Q: The target is the DUF2188 domain-containing protein from Wolbachia pipientis.

Target sequence: MTMQRRSTQRQSGEGKVFIHVTPSKNDSKWHVKEIGSKDEPRVYDTKEQAVKEAERDAREKSAREDVKSHVVIHDEHGKFEVVENFESH

Starting minibinder sequence: PSKKERLLAQAEELLKIKDYYSPREFARRVKRIAGKVRDEFEEGSERYDFLDDILNADVSDEDIRLHALAALELAEMILKKALQ

Backbone model:
Amino acid sequence: MTMQRRSTQRQSGEGKVFIHVTPSKNDSKWHVKEIGSKDEPRVYDTKEQAVKEAERDAREKSAREDVKSHVVIHDEHGKFEVVENFESH
Amino acid sequence: PSKKERLLAQAEELLKIKDYYSPREFARRVKRIAGKVRDEFEEGSERYDFLDDILNADVSDEDIRLHALAALELAEMILKKALQ
């Protein structure tokens, strides 16, 4: 099984997707940003909306790309609050 | 104090002085501490895998401080829970 595990993983950057949900201090909006992505953060009116969208993205990415995804949720002060994990299967 | 207690103190101290460092210097110090925290747990365990995943993420320059701070706070939370 060890060889099977090695053969199904890429050599580096094996599907470790991190999506952060953070507050914007200036306008009370909430940003969803995938770490390492060149895309601009997506902006939502509320934390709840941003979290729901981040969860959807993580779930879809995990299923589509066969990777683990993590949603890192920050509180209104920008401090780490909780992480949600999404498995590829 | 135990190894986990020493690591918790180091994590808390780094959190207090995080703004002293540039994002890259902060991330480097976080990786050292959180890696040692990861190694306190069995390879393949949930806590080991969480820390390993967050430490090995490919992080762009603009996200370095944000991601490193989350990693350090996660490591701190894991240590506190293990010391209960």

A: All structures and binding effects here are computed predictions, not measurements.

Q: What does D53G+D63L do to the binder?

A: It is predicted to impair binding, and the mutant cannot be placed reliably on the target. In the starting design, Asp53 in helix 3 forms a salt bridge to target Lys68 and a hydrogen bond to His70, while Asp63 in helix 4 pairs with target Lys33. Removing both charges may be costly, though their effects cannot be separated.

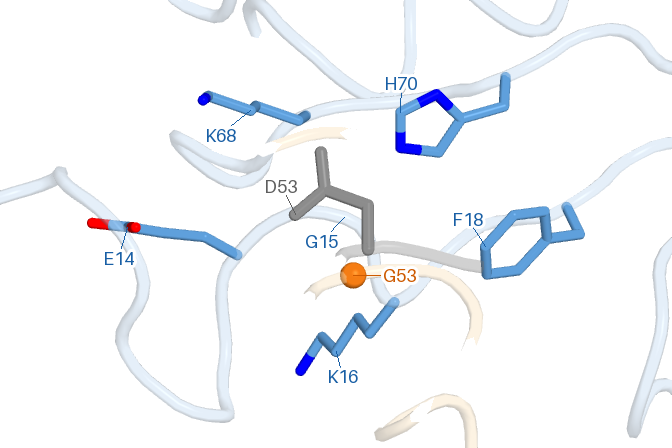
D53G near target Lys16, Phe18, Lys68 and His70, with the old side chain gray, the new orange and target residues blue. The close-ups each come from a single predicted structure, whose polar contacts are dashed; the description keeps to bonds found in a majority of the models.

Q: And I78V, in helix 4?

A: It is predicted to be neutral. Neither isoleucine nor valine makes lasting contact with the target here. The starting design remains the incumbent, the best so far.

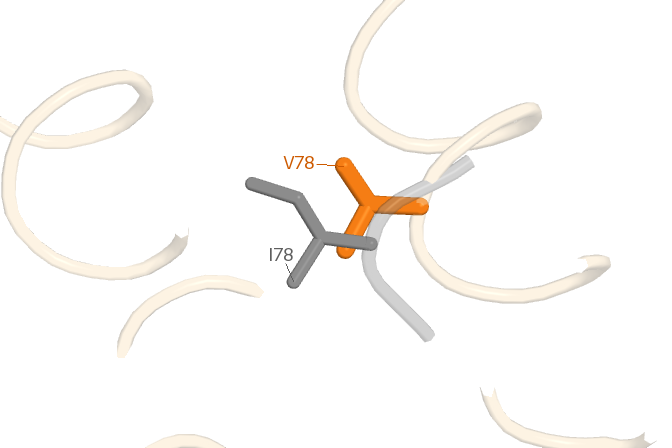
I78V, with no target residue close enough to draw.

Q: What about D58T+L66K?

A: This is a predicted loss, with no dependable binding mode. Asp58, in a binder loop, only grazes target Ile35 and Gly36, whereas Leu66 in helix 4 rests against target His20. Lysine may suit that contact poorly, but either replacement could be responsible.

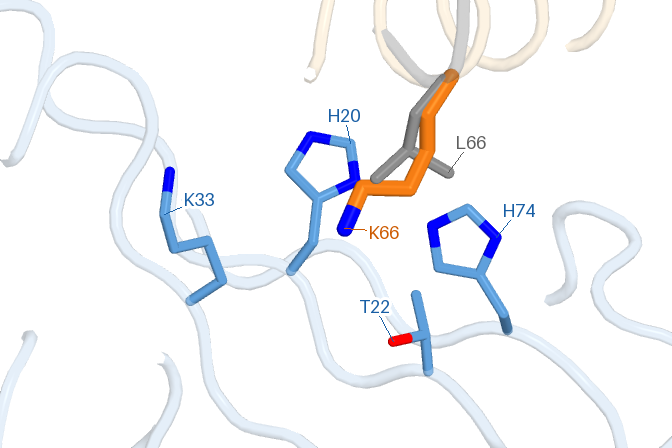
L66K, laid onto the earlier design's pose, near target His20, Thr22, Lys33 and His74.

Q: How does L66I+E73K fare?

A: It is predicted to be deleterious, and its placement is uncertain. Glu73 in helix 4 forms a salt bridge with target Lys79 and a hydrogen bond to the Phe80 backbone. Reversing its charge could cause repulsion, although isoleucine also reshapes the side chain facing target His20.

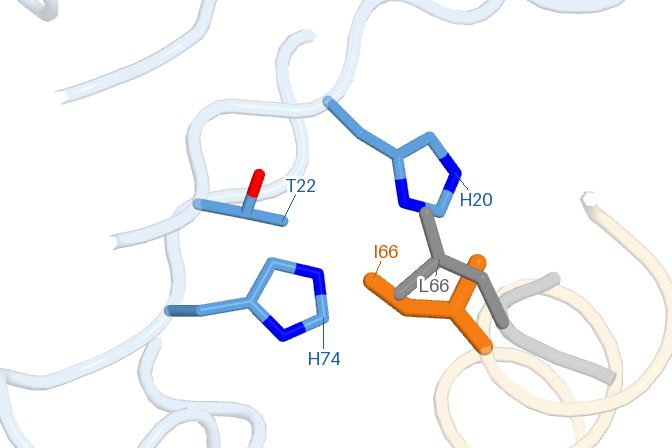
L66I near target His20, Thr22 and His74.

Q: And L66H alone?

A: It is predicted to diminish binding, again without a reliable arrangement. A polar ring appears to be a poor substitute for leucine against target His20.

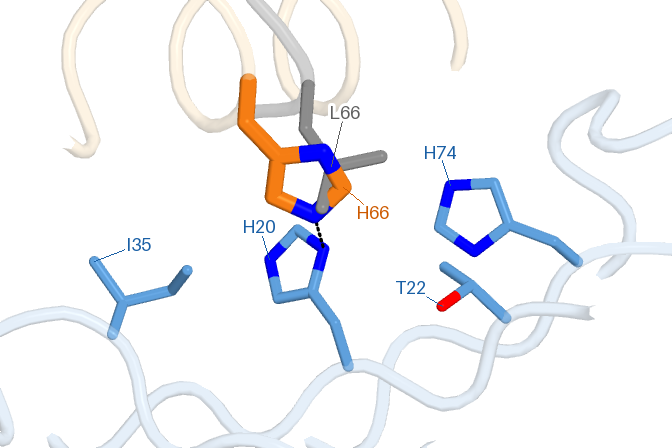
L66H near target His20, Thr22, Ile35 and His74.

Q: What happens with S60N+M77K?

A: The pair is predicted to improve binding and becomes the incumbent. In the binder's loop, Asn60 sits against target Gly36, which serine only brushed. In helix 4, Lys77 keeps methionine's contact with target Phe80, and nearby Glu73 gains packing with target Lys79. Asparagine's longer reach may help, but neither replacement can be credited alone.

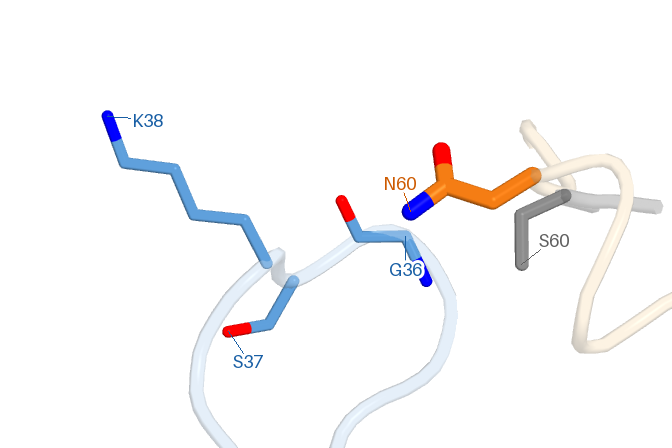
S60N near target Gly36, Ser37 and Lys38.

Q: What does D63S do to that design?

A: The mutant is predicted to bind more weakly. Serine still touches target Ile35 but loses the salt bridge to Lys33, suggesting that the negative charge matters.

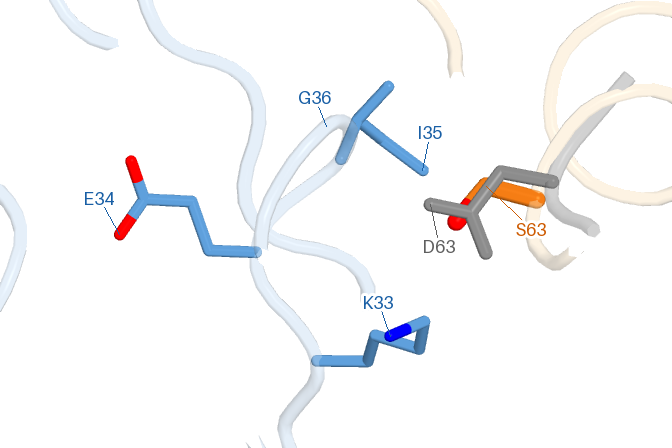
D63S near target Lys33, Glu34, Ile35 and Gly36.

Q: How about D58Y+K77Y?

A: It is predicted to impair binding. Tyr58 leans on target Gly36, which aspartate hardly reached, and Tyr77 meets target Phe80 as lysine did. These contacts do not explain the loss.

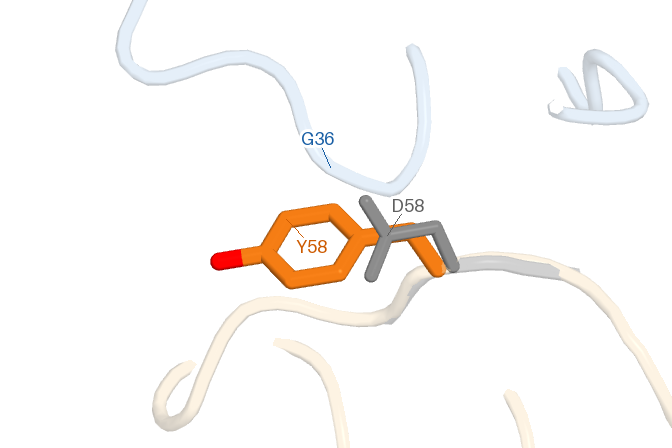
D58Y near target Gly36.

Q: And L66S?

A: That is a predicted loss. The incumbent's Leu66 covers target His20 and Thr22, while serine scarcely reaches His20 and is probably too small. Binder Phe50 and Glu73 also lose their packing with target Val83 and Lys79, respectively.

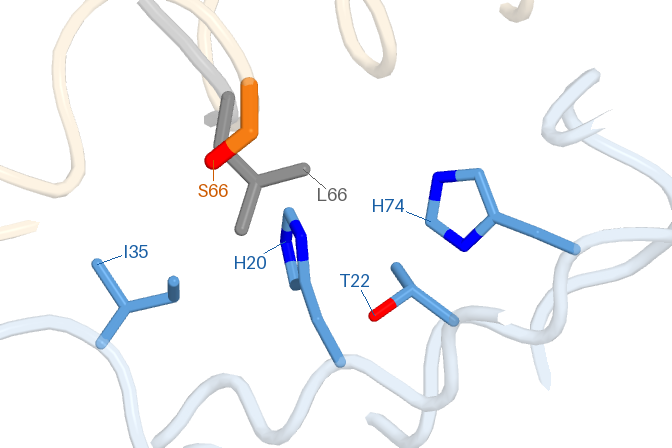
L66S near target His20, Thr22, Ile35 and His74.

Q: What comes of N60Y+H67M?

A: It is predicted to be deleterious. Tyr60 keeps the contact with target Gly36. In helix 4, Met67 touches target Phe18, His20 and Ile35 but lacks histidine's hydrogen bond to His20. Binder Glu62 also loses its salt bridge to target Lys33, and binder Asp53 leaves target Phe18. The missing polar links may matter, though neither replacement is isolated.

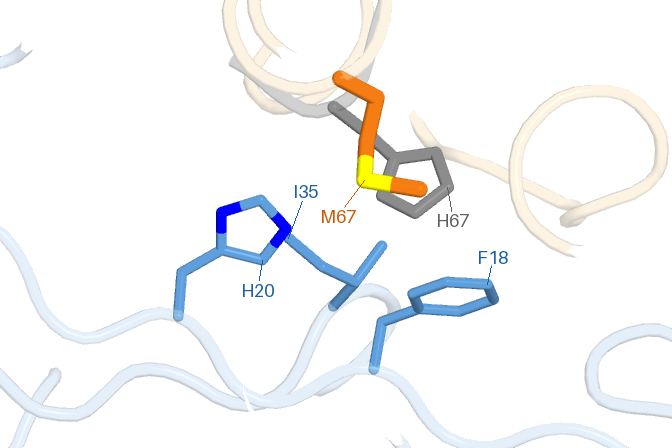
H67M near target Phe18, His20 and Ile35.

Q: What about A57L, in the loop?

A: It is predicted to diminish binding. Alanine touches target Phe18, and leucine additionally reaches Gly13 and Ile35, but binder Asn60 comes away from target Gly36. The added bulk may unseat the loop.

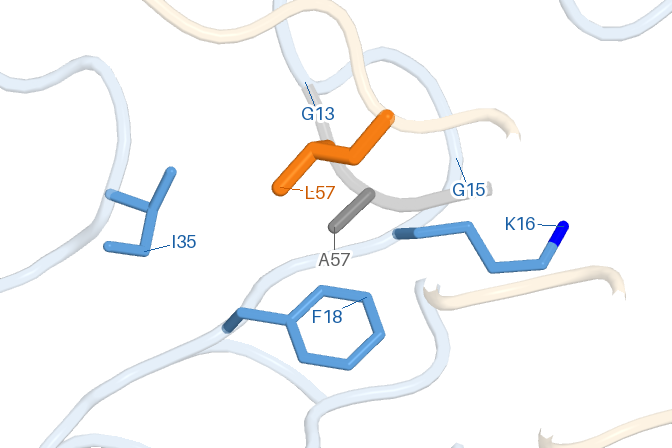
A57L near target Gly13, Lys16, Phe18 and Ile35.

Q: And N56S, in helix 3?

A: Predicted binding is essentially unchanged, so the incumbent stays. Asparagine has no steady partner on the target, and serine merely skims its Lys16.

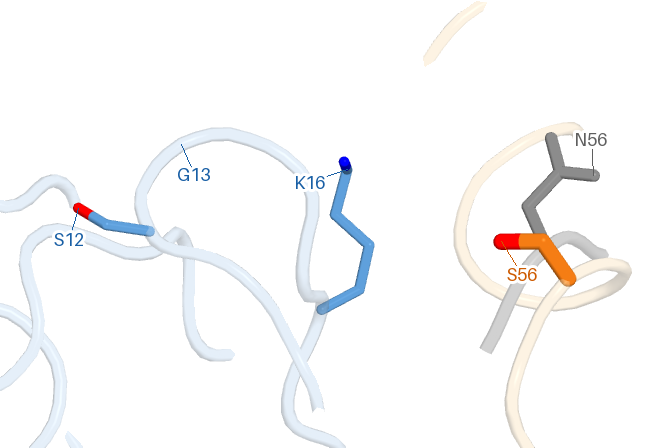
N56S near target Ser12, Gly13 and Lys16.

Q: How does A70T fare?

A: This mutant is predicted to bind more weakly. Ala70 in helix 4 lightly touches target His20, Val72, His74 and Phe80. Threonine presses against His20 and Val72, while binder His67 loses its hydrogen bond to His20 and binder Glu73 its packing with target Lys79. The space seems too tight for a branched side chain.

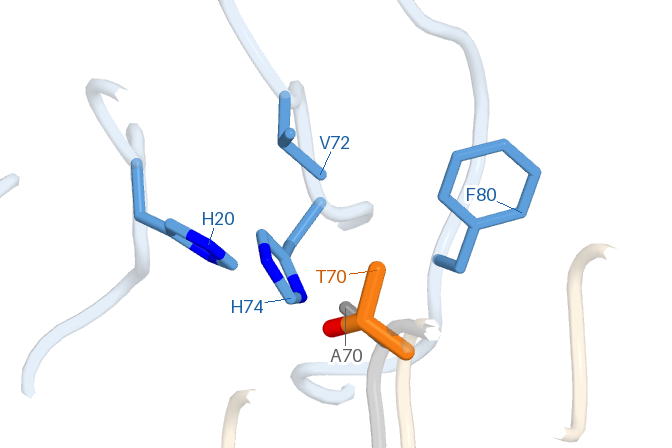
A70T near target His20, Val72, His74 and Phe80.

Q: What does L66F do?

A: It brings a large predicted loss. Phenylalanine keeps the contacts with target His20 and Thr22 and adds His74, so no missing contact explains the drop. Given the other replacements here, the site may need leucine's particular size and shape.

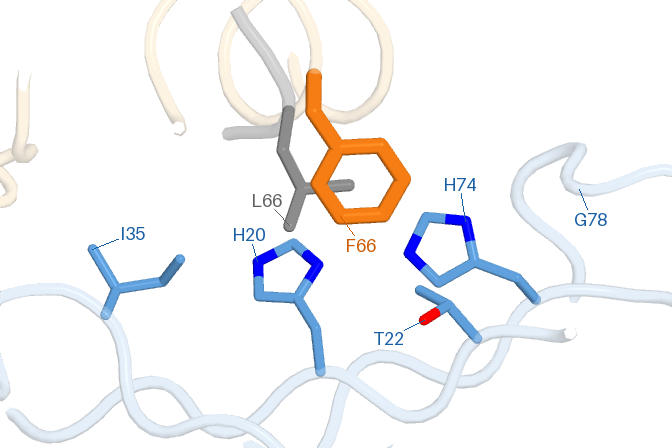
L66F near target His20, Thr22 and His74.

Q: And I54M, in helix 3?

A: It is predicted to boost binding greatly and becomes the incumbent. Isoleucine touches only target Phe18, whereas methionine also reaches Val72. Binder Leu74 gains contact with target Val83, though binder Asp53 slips off Phe18. A long, flexible side chain plausibly fits this hydrophobic strand surface better.

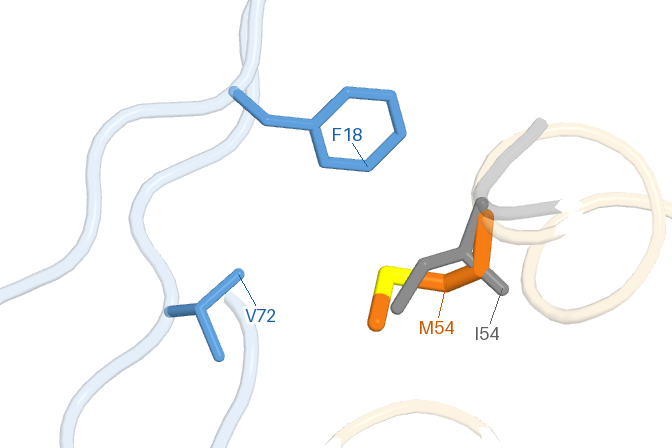
I54M near target Phe18 and Val72.

Q: What happens with D53Y?

A: It is predicted to impair binding severely. Tyrosine touches target Lys68 and His70 and hydrogen-bonds to Lys68, but gives up the Lys68 salt bridge, the His70 hydrogen bond and the Lys16 contact. Binder Asp63 gains a hydrogen bond to the target's Gly36 backbone, while binder Leu74 loses target Val83. A compact acid probably suits this lysine-flanked spot better.

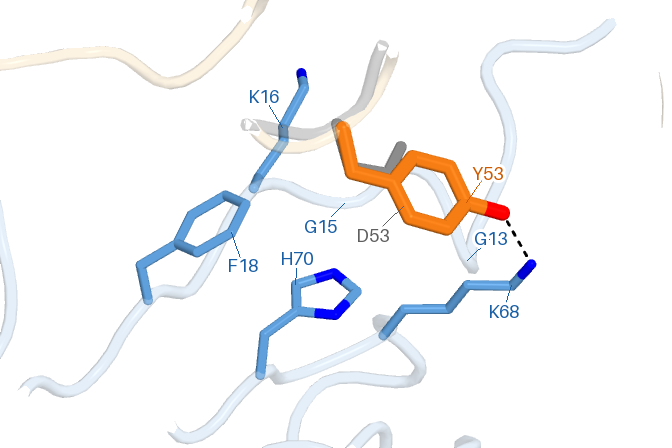
D53Y near target Lys16, Phe18, Lys68 and His70.

Q: How about L74Y, in helix 4?

A: It is a predicted gain and becomes the incumbent. Tyrosine keeps leucine's contact with target Phe80 but drops Val83. Meanwhile, binder Phe50 in helix 3 trades target Asn85 for His70, Val72 and Phe80. The benefit may therefore be indirect, through better seating of Phe50.

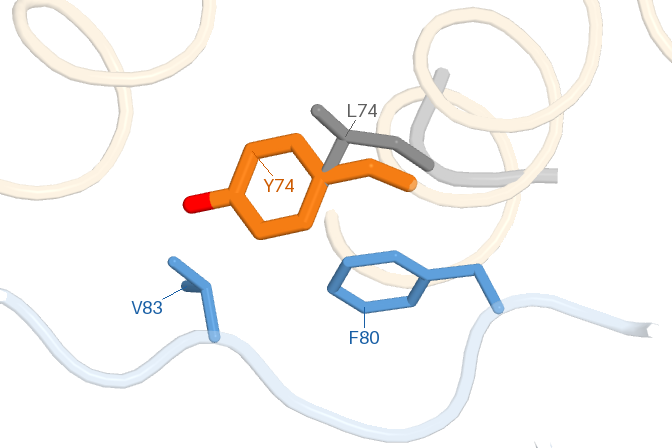
L74Y near target Phe80 and Val83.

Q: Which design is best overall?

A: The one carrying I54M+S60N+L74Y+M77K, which is predicted to bind far more tightly than the start, with a confidently modelled interface.

Final sequence: PSKKERLLAQAEELLKIKDYYSPREFARRVKRIAGKVRDEFEEGSERYDFLDDMLNADVNDEDIRLHALAALEYAEKILKKALQ

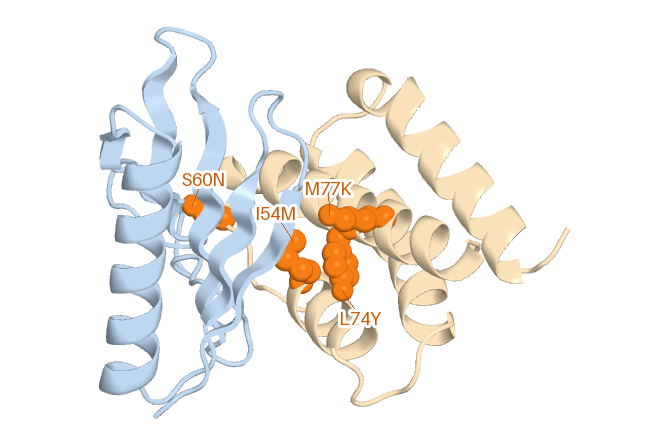
The final complex, with the target pale blue, the binder pale orange and side chains that differ from the start as orange spheres.

Q: What does this target want from a binder?

A: The predictions favor hydrophobic and aromatic cover for its strands. In the final model, binder Met54 lies on target Phe18, Phe50 spans target His70, Val72, Phe80 and Val83, and Tyr74 meets target Phe80. Leucine is preferred at binder position 66, against target His20 and Thr22, and small alanines at 57 and 70.

They also favor acids facing the target's lysines: binder Asp53, which finally pairs with Lys16 and hydrogen-bonds to His70, and Asp63, which shares Lys33 with Glu62. Binder His67 and Glu73 look worth keeping for their hydrogen bonds to target His20 and the Phe80 backbone, though neither is changed alone. Binder Asn60 and Lys77, supported only as a pair, bond to the target's backbone at Gly36 and Glu81, respectively.

The predictions argue against removing the charges at binder positions 53 and 63, enlarging 57 or 70, or exchanging Leu66 for something smaller, polar or aromatic. Extra contact alone is no guarantee of a predicted gain.